Designing a minibinder against an SgcJ/EcaC family oxidoreductase

A tryptophan on a loop was the landmark of this site, which also held other aromatic residues, several acidic ones and a long loop near the end of the chain. The target was an SgcJ/EcaC family oxidoreductase from Micrococcales, and the binder was 65 residues long. All structures and binding outcomes here were computed predictions, not measurements.

The target sequence: MTTQLNPVTQALDAYAAAVAAQDVDGFVALYDDDVVVYDSWGQWQYSGLSAWRGMVTDWFGSLGSDTVEVVFADVQTMVSREVAFGHAAVTFTAISARGERTRSMTNRLTINLARNDDAWKIVHEHSSLPIDMETGAAIFERA

The starting binder: PRPLQRLRLRREDATEEEIEKIIERLRGYLEVRGPGAFVRNLRYRLEDDDDDDDDDVILVIYDDA

At the outset, the binder's first strand ran beside target T135 and A137, and its first helix lay against W41, F92 and F140. A loop then led past W59 into a second helix, which began at target D58. Each step was compared with the template, the best design up to that point.

The first step was R33D, in that binder loop, and computed binding went down. The arginine had formed a salt bridge with target D39, made a backbone hydrogen bond to W41, and rested against W59, F92 and M105. With aspartate, the binder could not be placed reliably, perhaps because a short acid now faced another acid.

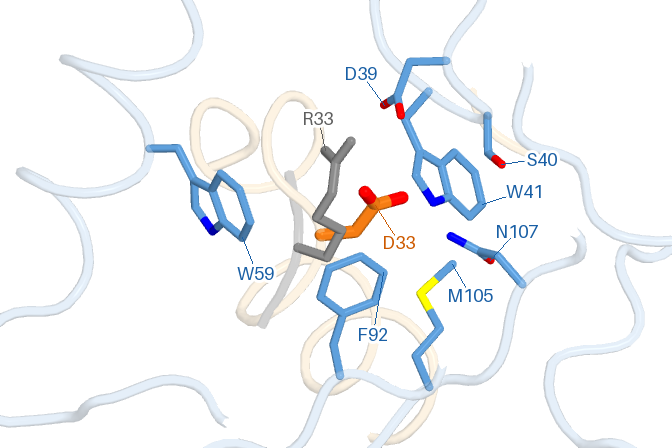
R33D is shown with the old side chain in gray, the new one in orange, and target residues including D39, W41 and W59 in blue. The close-ups each come from a single predicted structure, whose polar contacts are dashed; a bond that most other predictions lack is treated as absent in the text.

F38N, in the second helix, left predicted affinity about the same. The phenylalanine had leaned on target W41 and G42, whereas asparagine found no lasting partner, so the ring's contacts seemed dispensable. The template stayed as it was.

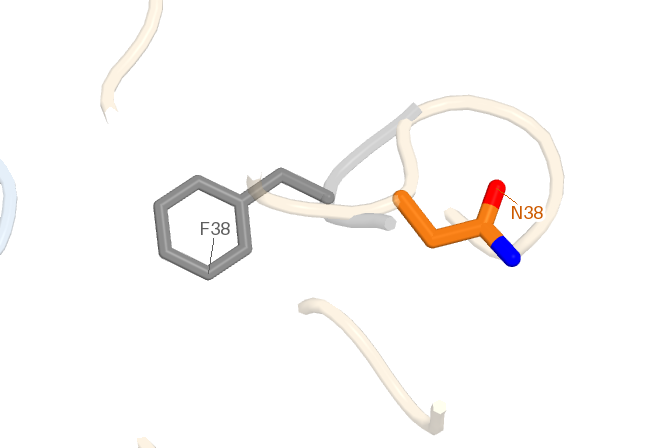
F38N is shown with the old binder laid onto the new pose.

F38A was predicted to boost binding and became the template. Alanine also gave up the contacts with W41 and G42, and binder P35 lost touch with target M55. Those losses did not explain the gain, though alanine's greater preference for helices might have set it apart from asparagine.

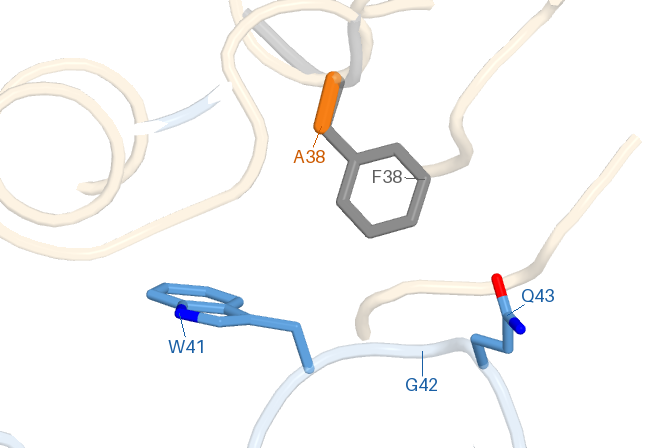
F38A appears beside target W41, G42 and Q43.

With A37K, near the start of the same helix, computed binding held steady, and the mutation was set aside. Both residues hydrogen-bonded to target D58 through the backbone, and lysine's charge added no salt bridge.

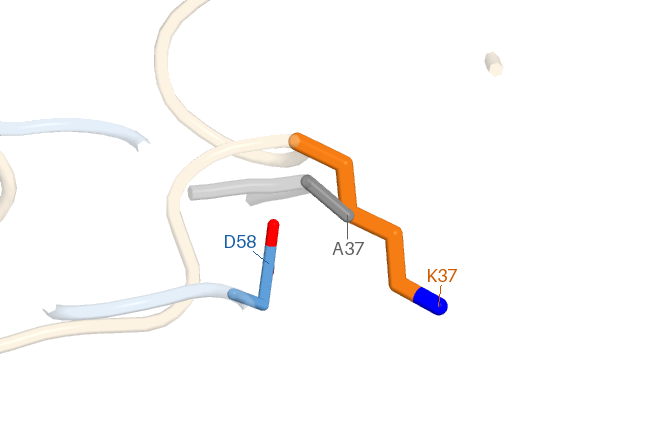
A37K is shown with target D58.

R25E, in the first helix, was expected to enhance affinity and was carried forward. The arginine had no stable contact, while glutamate just grazed target R103. Binder Y29 also settled against R103, although binder E31 lost its salt bridge to it. Replacing a positive charge with a negative one near a target arginine plausibly helped.

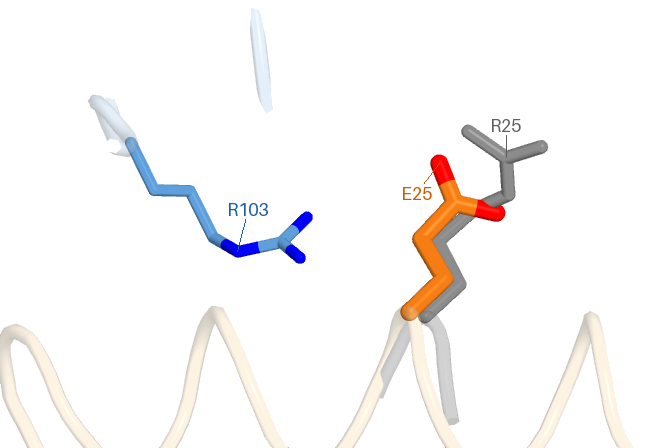
R25E appears with target R103.

Next came L7E, in the first strand, and predicted affinity increased. Glutamate lay against target A137 as leucine had, while binder Q5 gained contact with A137 and binder R2 reached target G42 and Q43. The benefit may have come from a better seating of this end of the binder. The mutation joined the template.

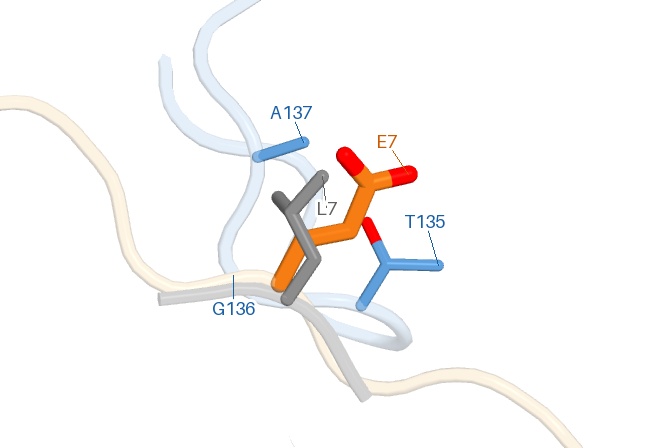
L7E is shown alongside target T135, G136 and A137.

With V32I, at the end of the first helix, the design was predicted to bind more weakly. Isoleucine kept the backbone hydrogen bond to target W59 and the contacts with F92 and R103, but traded T93 for V68 and S104. Binder R33 gained target M105, and binder R2 lost G42. The extra methyl group may have disturbed a snug fit, and valine stayed.

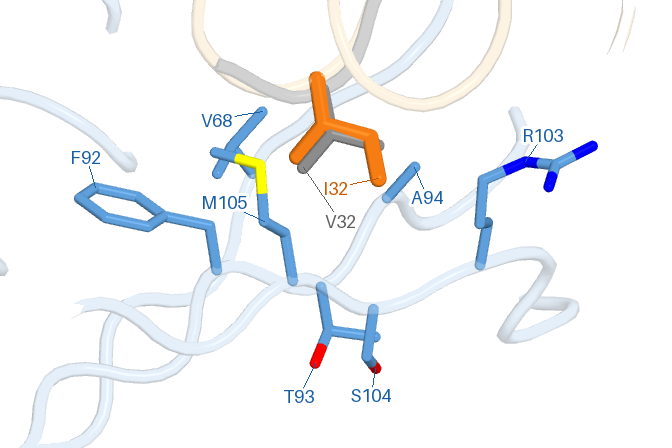
V32I appears among target residues including V68, F92, T93, R103 and S104.

R6V, in the first strand, was predicted to diminish binding and was not adopted. Either side chain only brushed target T135, G136 and A137. Binder R2 slipped away from target G42, but the contacts offered little other explanation.

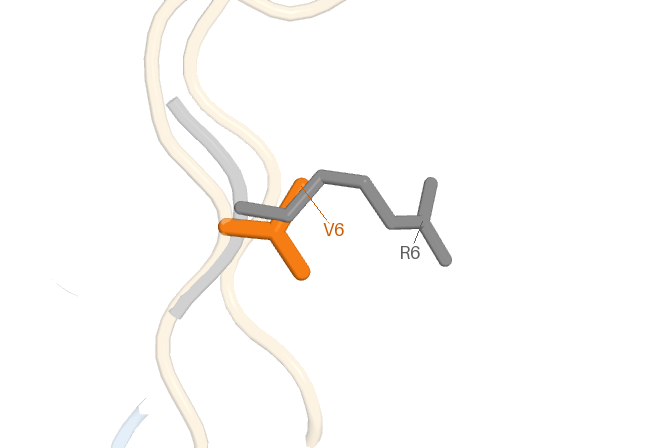
R6V is shown with no target residue near enough to draw.

The following step combined R6V+E31L+V39A, and computed binding went up. V6 still skimmed the target loop. In the first helix, L31 lightly met target W59 and S62 as well as L63, which glutamate had grazed. Position 39, in the second helix, had no lasting contact before or after. Binder R40 gained a hydrogen bond to target S62, while binder R2, L26 and Y29 lost Q43, F140 and S104, respectively. Since R6V alone had been unfavorable, the gain presumably depended on one or both of its companions. All three entered the template.

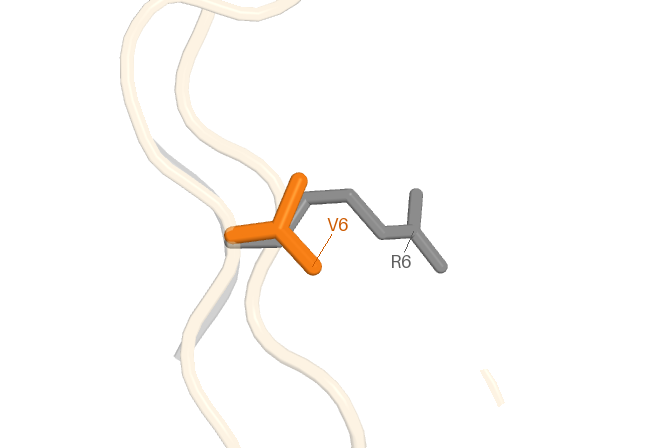
R6V, from the combination R6V+E31L+V39A, is shown with no target residue near enough to draw.

E24W, in the first helix, made no clear difference to predicted affinity and was dropped. Binder L26 regained target F140, but the large indole remained at the fringe of target R103, just as glutamate had.

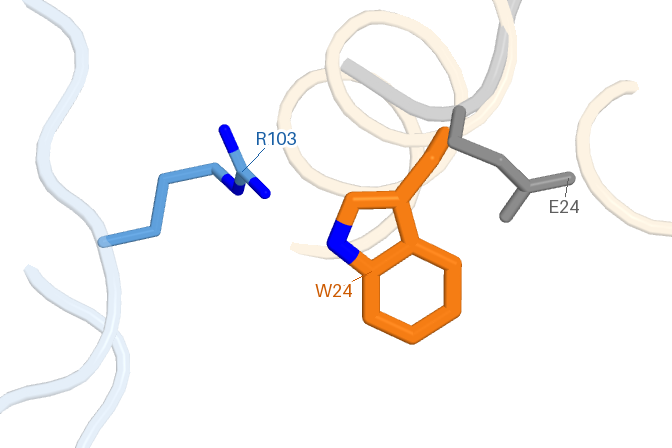
E24W appears with target R103.

A37Y was expected to reduce affinity, so alanine remained. Tyrosine preserved the second helix's backbone hydrogen bond to target D58 and added a hydrogen bond to Q43. Because lysine had been tolerated here, the cost may have lain in accommodating a rigid ring.

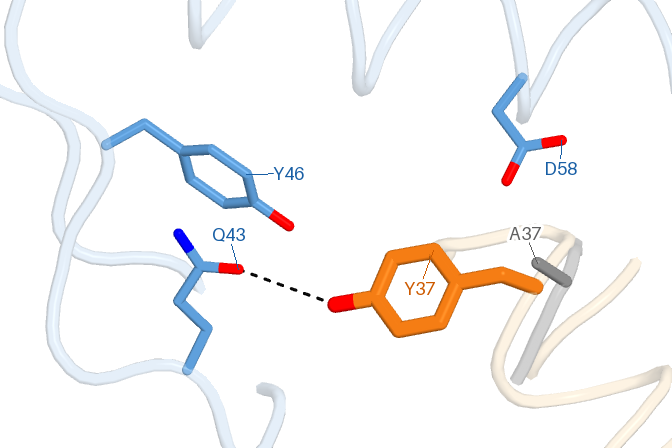
A37Y is shown with target Q43, Y46 and D58.

With R33L, back in the binder loop, computed binding went down sharply. In this template the arginine paired with target D39 and E125, made its backbone hydrogen bond to W41, and lay along W59, F92 and M105. With leucine, no dependable bound arrangement emerged. Taken with the aspartate result, this suggested a pocket suited to a long side chain with a positive tip.

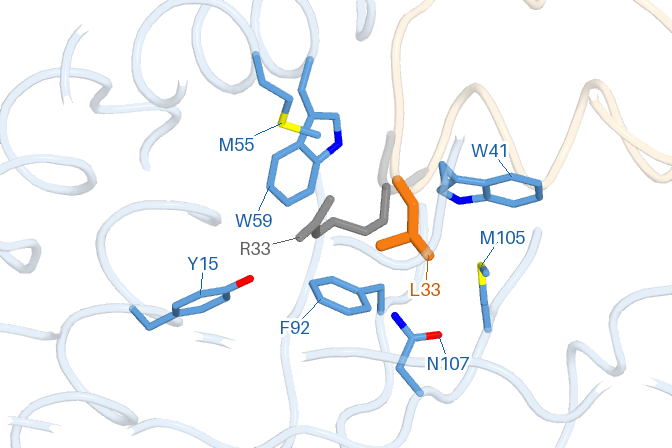
R33L appears among target residues including W41, W59, F92 and M105.

The design carrying E7R+E24D+P35L was predicted to bind far more weakly and was discarded. In the strand, R7 lost the contact with target A137. D24 still only grazed target R103, and L35, in the loop, touched G42 in addition to W41. Binder L31 moved onto target S62, but binder R8 lost its backbone pairing with T135, and target W41 lost both its contact with Y29 and its backbone hydrogen bond with R33. These broken links probably mattered, though no single mutation could be blamed.

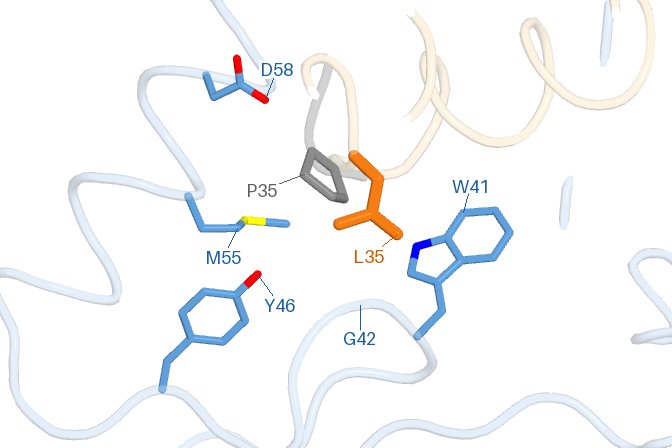
P35L, from the combination E7R+E24D+P35L, is shown with target W41, G42, Y46, M55 and D58.

Q5F, in the first strand, was predicted to boost binding and was kept. Glutamine had made only glancing contact with target A137, A138 and F140. Phenylalanine sat against A137 and F140, and binder L26 returned to F140, suggesting that the ring completed a small hydrophobic cluster.

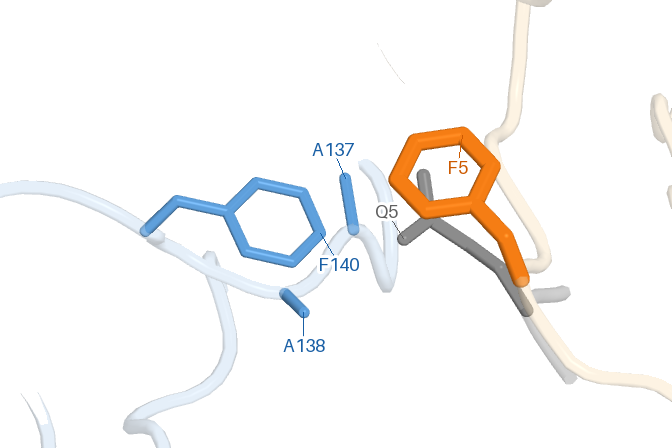
Q5F appears beside target A137, A138 and F140.

D55Y, in a later binder loop, left computed binding essentially unchanged. Neither residue engaged the target steadily, although binder R2 recovered its contact with target Q43. The template kept its aspartate.

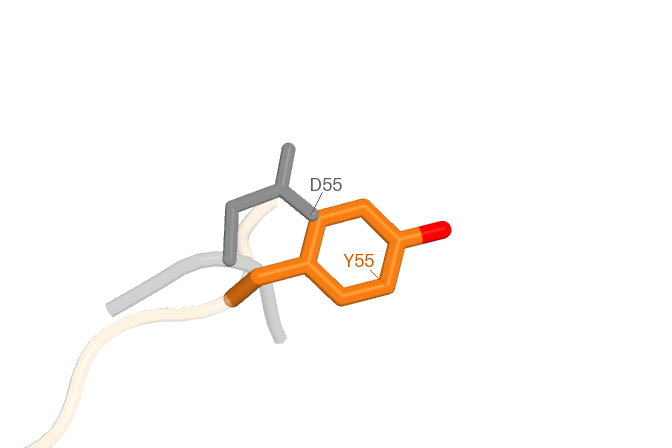
D55Y is shown with no target residue near enough to draw.

With F5Y, predicted affinity decreased, and phenylalanine stayed on the strand. Tyrosine retained target A137 and F140 and added A138, but binder L26 came away from F140. Its polar hydroxyl may have shifted the ring and loosened the cluster, which had also been incomplete with glutamine.

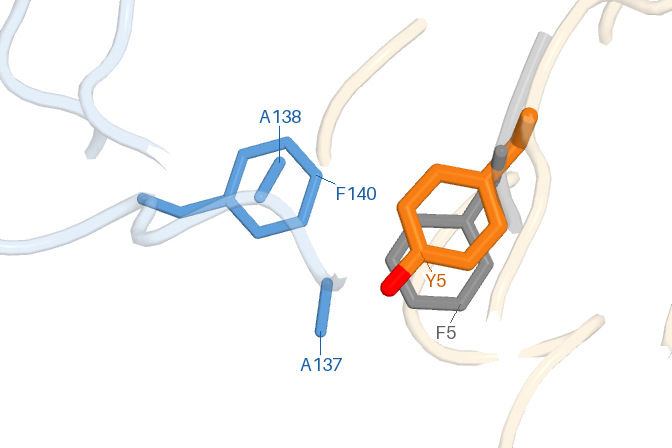
F5Y appears beside target A137, A138 and F140.

The best design overall carried Q5F+R6V+L7E+R25E+E31L+F38A+V39A. It was predicted to bind far more tightly than the starting binder, and its interface was modelled with confidence.

The final sequence: PRPLFVERLRREDATEEEIEKIIEELRGYLLVRGPGAAARNLRYRLEDDDDDDDDDVILVIYDDA

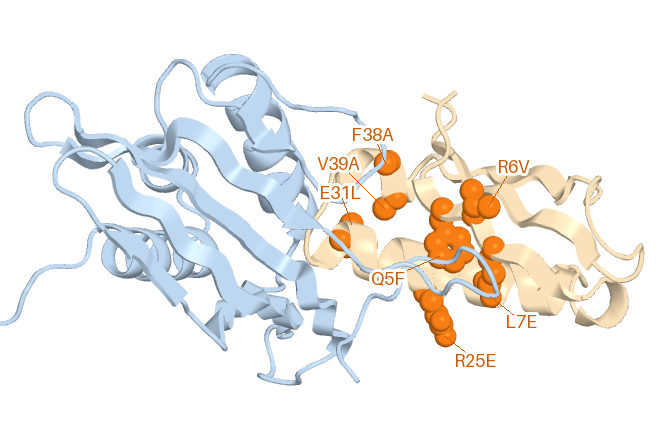
The whole final complex is shown with the target in pale blue, the binder in pale orange, and side chains that differ from the start as orange spheres.

What, then, did this target want from a binder? The predictions favored an arginine at binder position 33, reaching past target W59 and F92 to D39 and E125. Around it, the nonpolar surfaces of binder L26, Y29, L30 and P35 gathered on target W41, with Y29 also hydrogen-bonding to E141. Valine was preferred at position 32 against target F92, and phenylalanine at position 5 against A137 and F140. Backbone hydrogen bonds held the flanks, from binder R8 to target T135 and from binder G36 and A37 to target D58.

The predictions also favored glutamate at binder positions 7 and 25 and alanine at 38, while V6, L31 and A39 were supported only as a set. They argued against aspartate or leucine at 33, isoleucine at 32, tyrosine at 5 or 37, R6V alone, and E7R+E24D+P35L. Added bulk at 24 or 55 brought no predicted benefit, and extra contacts alone were a poor guide to computed binding.